# Nanobody variants against ribonuclease VapC

The target was the bacterial ribonuclease VapC.

Target sequence: MRAVFADTSYWLALLISKDSLHRKARALSESLRNARVITSEMVLAELLNDCSHRGAALRRTAVLMIGDLRRKMEVLIVPQTSVQFREALSLYEQRDDKRWSLTDCASFQIMRRDRMTQALTHDRHFEQAGFQALLRG

Starting nanobody, numbered sequentially rather than by an antibody scheme: EVQLVESGGGVVQPGGSLRLSCAASGFTFSSSAMYWYRQAAGIERELIATIDSGGSTFYVDSVKGRFTISRDNSENTMYLQMNSLRAEDTGLYYCARFDLFYRFGLYWGQGTLVTVSS

A model of the two together, with the target as the first chain:
Amino acid sequence: MRAVFADTSYWLALLISKDSLHRKARALSESLRNARVITSEMVLAELLNDCSHRGAALRRTAVLMIGDLRRKMEVLIVPQTSVQFREALSLYEQRDDKRWSLTDCASFQIMRRDRMTQALTHDRHFEQAGFQALLRG
Amino acid sequence: EVQLVESGGGVVQPGGSLRLSCAASGFTFSSSAMYWYRQAAGIERELIATIDSGGSTFYVDSVKGRFTISRDNSENTMYLQMNSLRAEDTGLYYCARFDLFYRFGLYWGQGTLVTVSS
């Protein structure tokens, strides 16, 4: 089964109808109907942190979306573990020539381990790491 | 096919009440969070209330205390009881849900019109 990694920018684009990427994110989701969607607790933490300052309605909607995602068999939310944190931190330290966040590094390690090449993201860092950033194309 | 059909709208005087219904089909209603939105003329749709699969509710400040969202999982139906209606509550009311795999985001029906006239 084809798998794609979903990053914070994808989730925000789906949740915020006025987001400049909203229509592109929806169209992309339609084209990926049969794909398995992989995301992580670190990505979802980043999403919720971003929503904290955007009003009670979006804050609530993000929580409800996550609840629905946890019930879908087509979605895997990779849990945060100490091993994943240490691996992400190691990559973060190693690539001091990049502006990759810890969340980026964790995402890249998940994608590499699971042999994923495609990410639902607008973040150029995914391209720098050798992945296809589907919201940029 | 996912369908959401709103009903129960109408014309009511300020201070009056209406009960809206949302009939749902094409997905597992009991496991889905559900939303009510409204749209006044010239304004974008705004969230007004939510109910999760376990029955936990949320209301925006403008409707808190006046509106009550509920669900009946055996009938695949969500409701919005609207009390103490005001002129600013006039608008088109939509039920909605988030669906990653069939509608690929937030999906809503055709809406039901509520007019509060003095």

All structures and binding effects here were computed, and would need confirming by experiment.

## A33->L/F104->T

Versus the starting design, the A33->L/F104->T variant was predicted to be a far weaker binder. In the binder's CDR1, A33 had rested against target L64, with its backbone hydrogen-bonded to target D68. In CDR3, F104 had covered target S29, E30 and R33. The variant could not be placed reliably on the target. Leucine may have crowded the space that alanine occupied, but neither mutation was tested alone, and neither was kept.

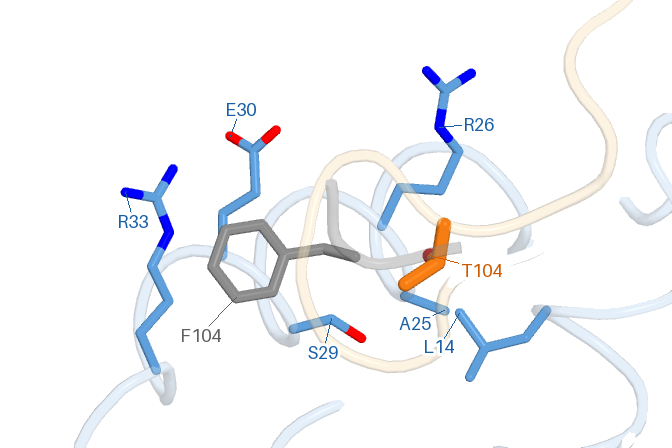
F104->T, with the old side chain in gray, the new one in orange, and target residues including S29, E30 and R33 in blue. Dashes in these pictures mark polar contacts in a single prediction; the description keeps to bonds found in a majority of the models.

## D52->T/F58->N/R103->S

For D52->T/F58->N/R103->S, the computed outcome was much looser binding than the running best, still the starting design. Binder F58 in CDR2 had lain across target A56, A57 and R60, whereas binder D52 and R103 had only grazed the target. No dependable model of the new complex emerged. Trading the ring for a small polar amide plausibly removed useful packing, although the other mutations could have contributed.

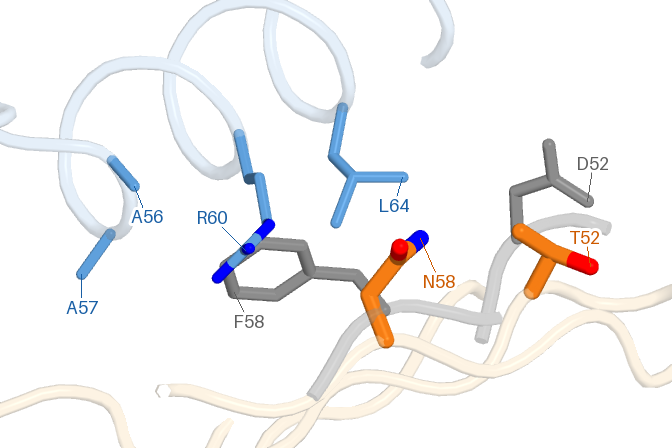
F58->N and D52->T beside target A56, A57, R60 and L64.

## Y35->S/F58->A/F104->Y

The binder was changed by Y35->S/F58->A/F104->Y, and a large predicted impairment followed. Binder Y35 had leaned on target T61 and L64, along the helix that binder F58 also met. Serine and alanine removed both rings, while tyrosine at 104 only added a hydroxyl. Lost helix coverage was a reasonable inference, but the variant's binding position was uncertain. The starting design stayed.

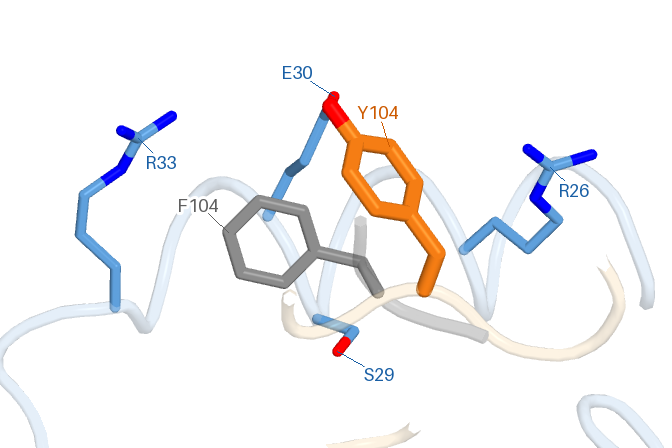
F104->Y beside target R26, S29, E30 and R33.

## S32->Y

Against the running best, the S32->Y variant was predicted to be the weaker binder. This CDR1 serine had made only glancing contact with target D68. With the much larger tyrosine, the nanobody had no well-defined placement, so the contacts offered no explanation. The variant was set aside.

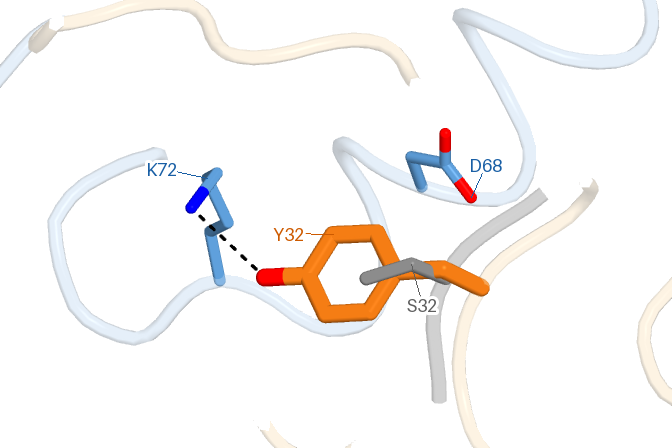
S32->Y near target D68 and K72.

## Y102->E

The Y102->E variant came out with far tighter modelled binding than the running best. Both the old tyrosine and the new glutamate in CDR3 merely brushed target R33. Elsewhere, binder D99 gained a salt bridge to target K72, and binder S56 lost its backbone hydrogen bond to target R60.

Extra negative charge may have suited a loop surrounded by target R26, R33 and K72, or helped it settle differently, but the direct contacts at 102 did not explain the gain. This variant became the running best.

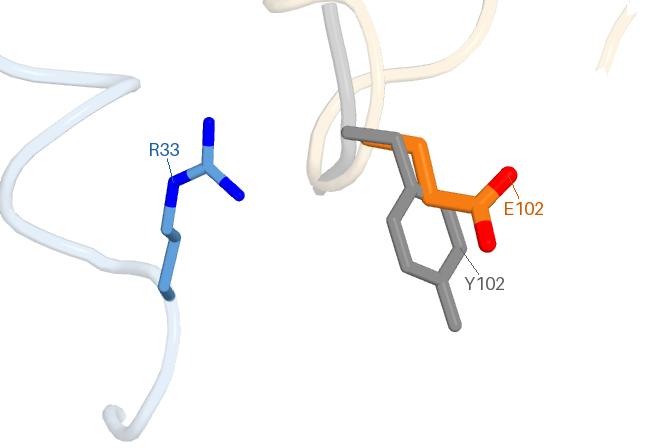
Y102->E next to target R33.

## F104->D/L106->F

Changing the binder by F104->D/L106->F enhanced its predicted binding. Binder F104 had covered target S29, E30 and R33, whereas the aspartate only skimmed target R26. Binder L106 had made a backbone hydrogen bond to R26, and the phenylalanine had no lasting contact.

Binder L100 now formed a backbone hydrogen bond to target R26 and packed against target K72, and binder S56 regained its bond to target R60. Binder Y35 lost contact with target T61, and framework E44 lost its packing and salt bridge with target K18. These scattered changes suggested that the nanobody had reseated itself. Both mutations were carried forward, their separate contributions unknown.

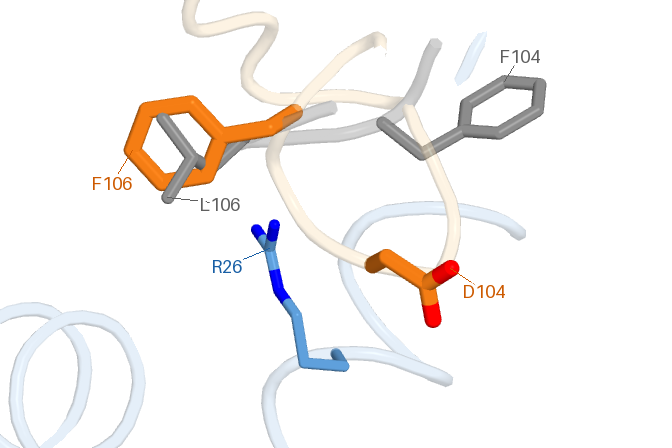
F104->D and L106->F near target R26, with the old binder laid onto the new pose.

## G105->S

Versus the running best, the G105->S variant was expected to be much the weaker binder. The CDR3 glycine had lightly touched target R26, and serine lightly touched both R26 and target L14. Binder L100 gained packing against target Y10, but binder L100 and E102 both lost their backbone hydrogen bonds to R26. Glycine allows backbone angles that are unfavorable for other residues, and the loop may have needed that freedom to face the arginine. G105 was retained.

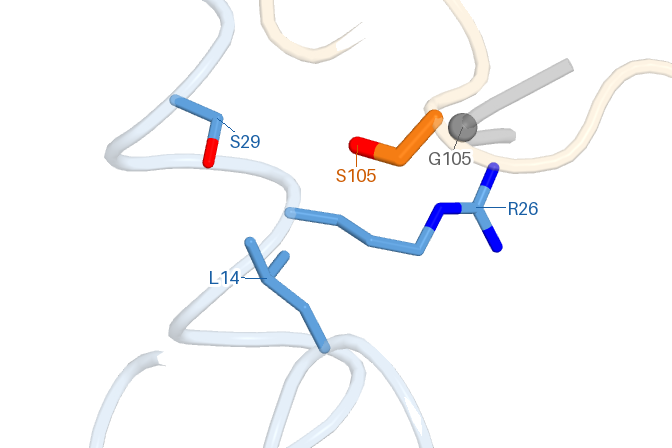
G105->S near target L14, R26 and S29.

## D99->W/F101->N

For D99->W/F101->N, the prediction was a far looser binder than the running best. In CDR3, D99 had formed the salt bridge to target K72, and F101 had nestled among target L32, R33, V37, K72 and E74. Tryptophan could not supply the charge, nor asparagine the broad nonpolar face. Either loss could have mattered, and no trustworthy complex was available to inspect. Both mutations were dropped.

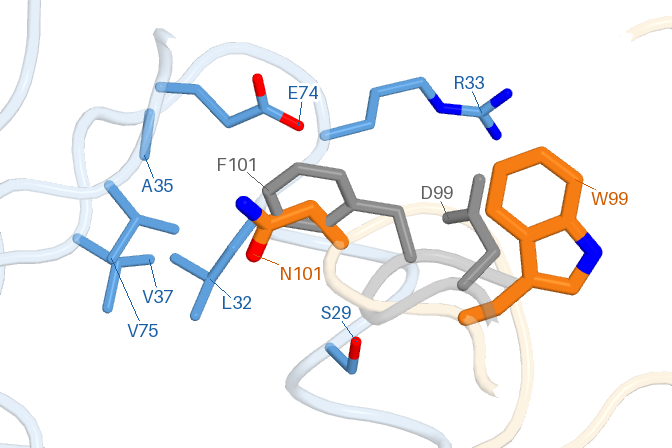
F101->N and D99->W with target residues including L32, R33, V37 and E74.

## D52->T/F58->W/G105->E

The mutations D52->T/F58->W/G105->E brought a severe impairment in computed binding. Tryptophan kept binder position 58 aromatic but enlarged the ring that had met target A56, A57 and R60. Threonine replaced an aspartate with only faint contact to target R60 and L64, and glutamate replaced the CDR3 glycine. The bound arrangement was unresolved. Since losing G105 had already been costly alone, this variant said little about tryptophan, and the running best stood.

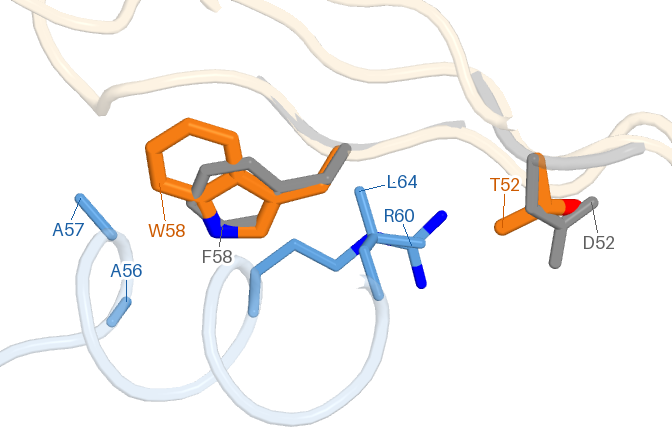
F58->W and D52->T beside target A56, A57, R60 and L64, with the variant laid onto the earlier design's pose.

## F101->N

Compared with the running best, the F101->N variant was predicted to bind far more weakly. The binder's phenylalanine had contacted target L32, R33, V37, K72 and E74, with a backbone hydrogen bond to R33. Asparagine kept only the packing against R33.

Binder D99 also lost its salt bridge to target K72, binder R97 came near that like-charged lysine, and binder L100 lost its hold on target R26 and L69. Renewed packing of binder Y35 and E44 against target T61 and K18, respectively, did not compensate. The ring probably anchored CDR3 in a largely nonpolar patch, and it was kept.

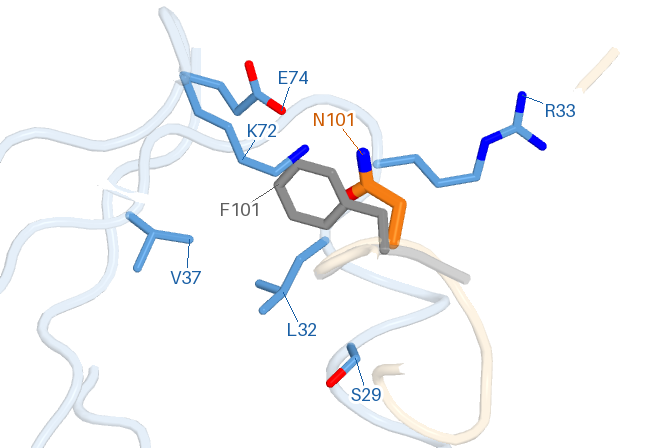
F101->N among target L32, R33, V37, K72 and E74.

## S32->Y/E102->Y/R103->K

The modelled outcome for S32->Y/E102->Y/R103->K was tighter binding than the running best. Binder Y32 only brushed target D68 and R71. Tyrosine at 102 kept the backbone hydrogen bond to target R26 but gave up the salt bridge that glutamate had by then formed with target R33. Binder R103 had packed and paired with target E30, whereas lysine just grazed E30 and R26. Binder D104 gained a backbone hydrogen bond to E30, and binder L100 lost contact with target K72.

The contacts did not readily explain a gain that came with lost salt bridges. Tyrosine had also been the poorer choice at both 32 and 102 in earlier single comparisons, so either the context mattered or K103 outweighed them. All three mutations were carried forward.

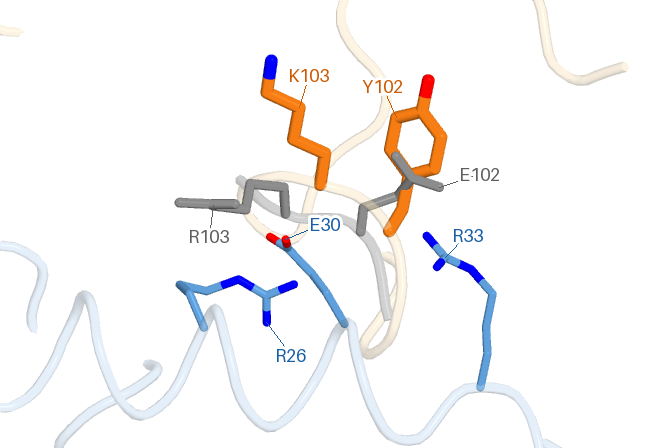
E102->Y and R103->K near target R26, E30 and R33.

## F98->Y/L100->Y/Y102->L

The binder was changed by F98->Y/L100->Y/Y102->L, and predicted binding fell sharply. In CDR3, F98 had sat against target M65 and D68, and L100 against target W11 and L69. Binder L100 and Y102 had both made backbone hydrogen bonds to target R26. The new tyrosines may have been too bulky or polar for this mostly hydrophobic surface, though the variant gave no reliable structure to check. It was not kept.

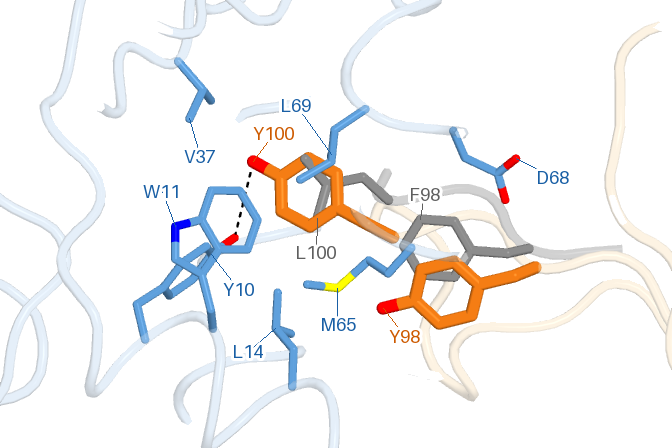
L100->Y and F98->Y with target residues including W11, M65, D68 and L69.

## Y32->I/Y102->V

Versus the running best, the Y32->I/Y102->V variant was predicted to be about as good a binder. Binder I32 stayed on the fringe of target D68, and V102 preserved the backbone hydrogen bond to target R26. Binder A33 gained a backbone bond to D68, binder F98 shifted from target D68 to L69, and binder D104 lost its bond to target E30. Neither tyrosine ring appeared essential in this context. The running best was unchanged.

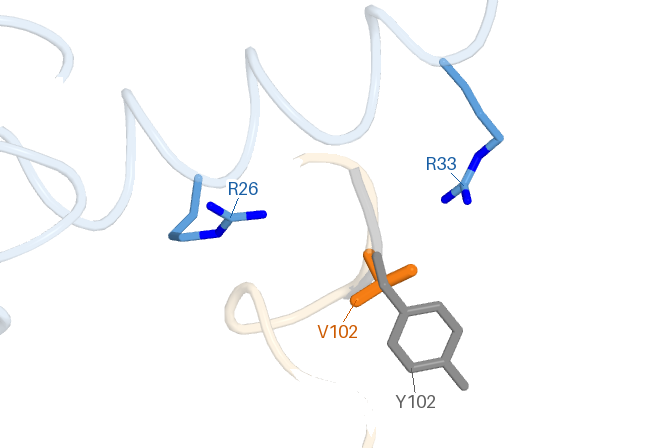
Y102->V near target R26 and R33.

## T50->F/F58->I/L100->M

For T50->F/F58->I/L100->M, computed binding was much looser than for the running best. Binder T50 in CDR2 had hydrogen-bonded to target R60 and touched target L64, and phenylalanine removed its hydroxyl while adding bulk. Isoleucine removed the flat ring at 58, and a more flexible methionine replaced the leucine that had met target W11 and L69. The variant had no credible placement, and no single mutation could be blamed. None was adopted.

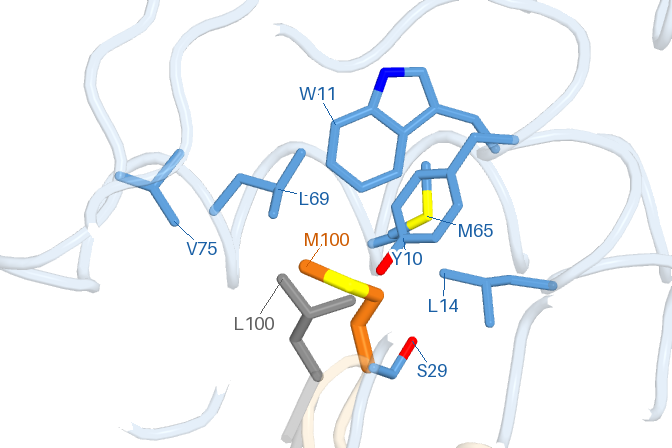
L100->M with target residues including Y10, W11, L14 and L69.

## F58->D

Changing the binder by F58->D greatly impaired its predicted binding. The phenylalanine had covered target A56, A57 and R60. Aspartate could in principle have paired with that arginine, but no convincing complex was obtained, and F58 stayed. The alanines and the arginine's aliphatic stem probably favored a flat nonpolar partner of phenylalanine's size. That reading also fitted the asparagine, alanine, tryptophan and isoleucine variants, although only aspartate was tested alone.

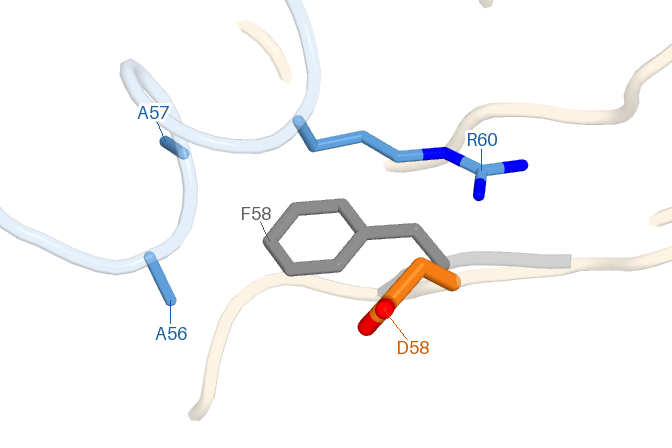
F58->D beside target A56, A57 and R60, with the variant laid onto the earlier design's pose.

## S32->Y/R103->K/F104->D/L106->F relative to the start

The overall best design was the one produced by S32->Y/E102->Y/R103->K. It also carried F104->D/L106->F, and position 102 had returned to its starting tyrosine. Its interface was modelled with confidence, and it was predicted to bind far better than the start.

Final sequence: EVQLVESGGGVVQPGGSLRLSCAASGFTFSSYAMYWYRQAAGIERELIATIDSGGSTFYVDSVKGRFTISRDNSENTMYLQMNSLRAEDTGLYYCARFDLFYKDGFYWGQGTLVTVSS

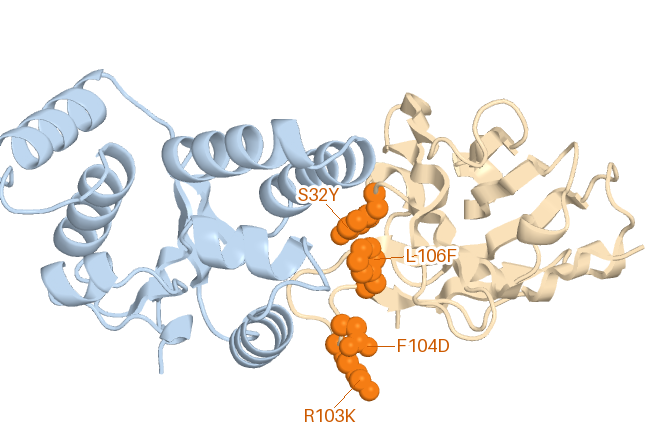
The whole final complex, with the target in pale blue, the binder in pale orange and the side chains that differ from the start as orange spheres.

## What the predictions favored against VapC

The predictions most clearly favored phenylalanine at binder position 58, against target A56, A57 and R60, and at 101, in the patch around target L32 and V37. They also favored glycine at 105, probably to let CDR3 make its backbone hydrogen bonds to target R26.

Contacts and combined mutations gave less direct support to the rest of the interface. Around target L64, the binder kept a small A33, an aromatic Y35 and a T50 able to hydrogen-bond to target R60. In CDR3, hydrophobic F98 and L100 covered target M65, W11 and L69, and acidic D99 paired with target K72. Binder D104 and F106 were favored as a pair, while preferences at 32 and 102 appeared to depend on context.

The changes to avoid were small polar or charged replacements at binder 58 or 101, a side chain at 105 and, more tentatively, extra bulk at 33, 50, 98 or 100.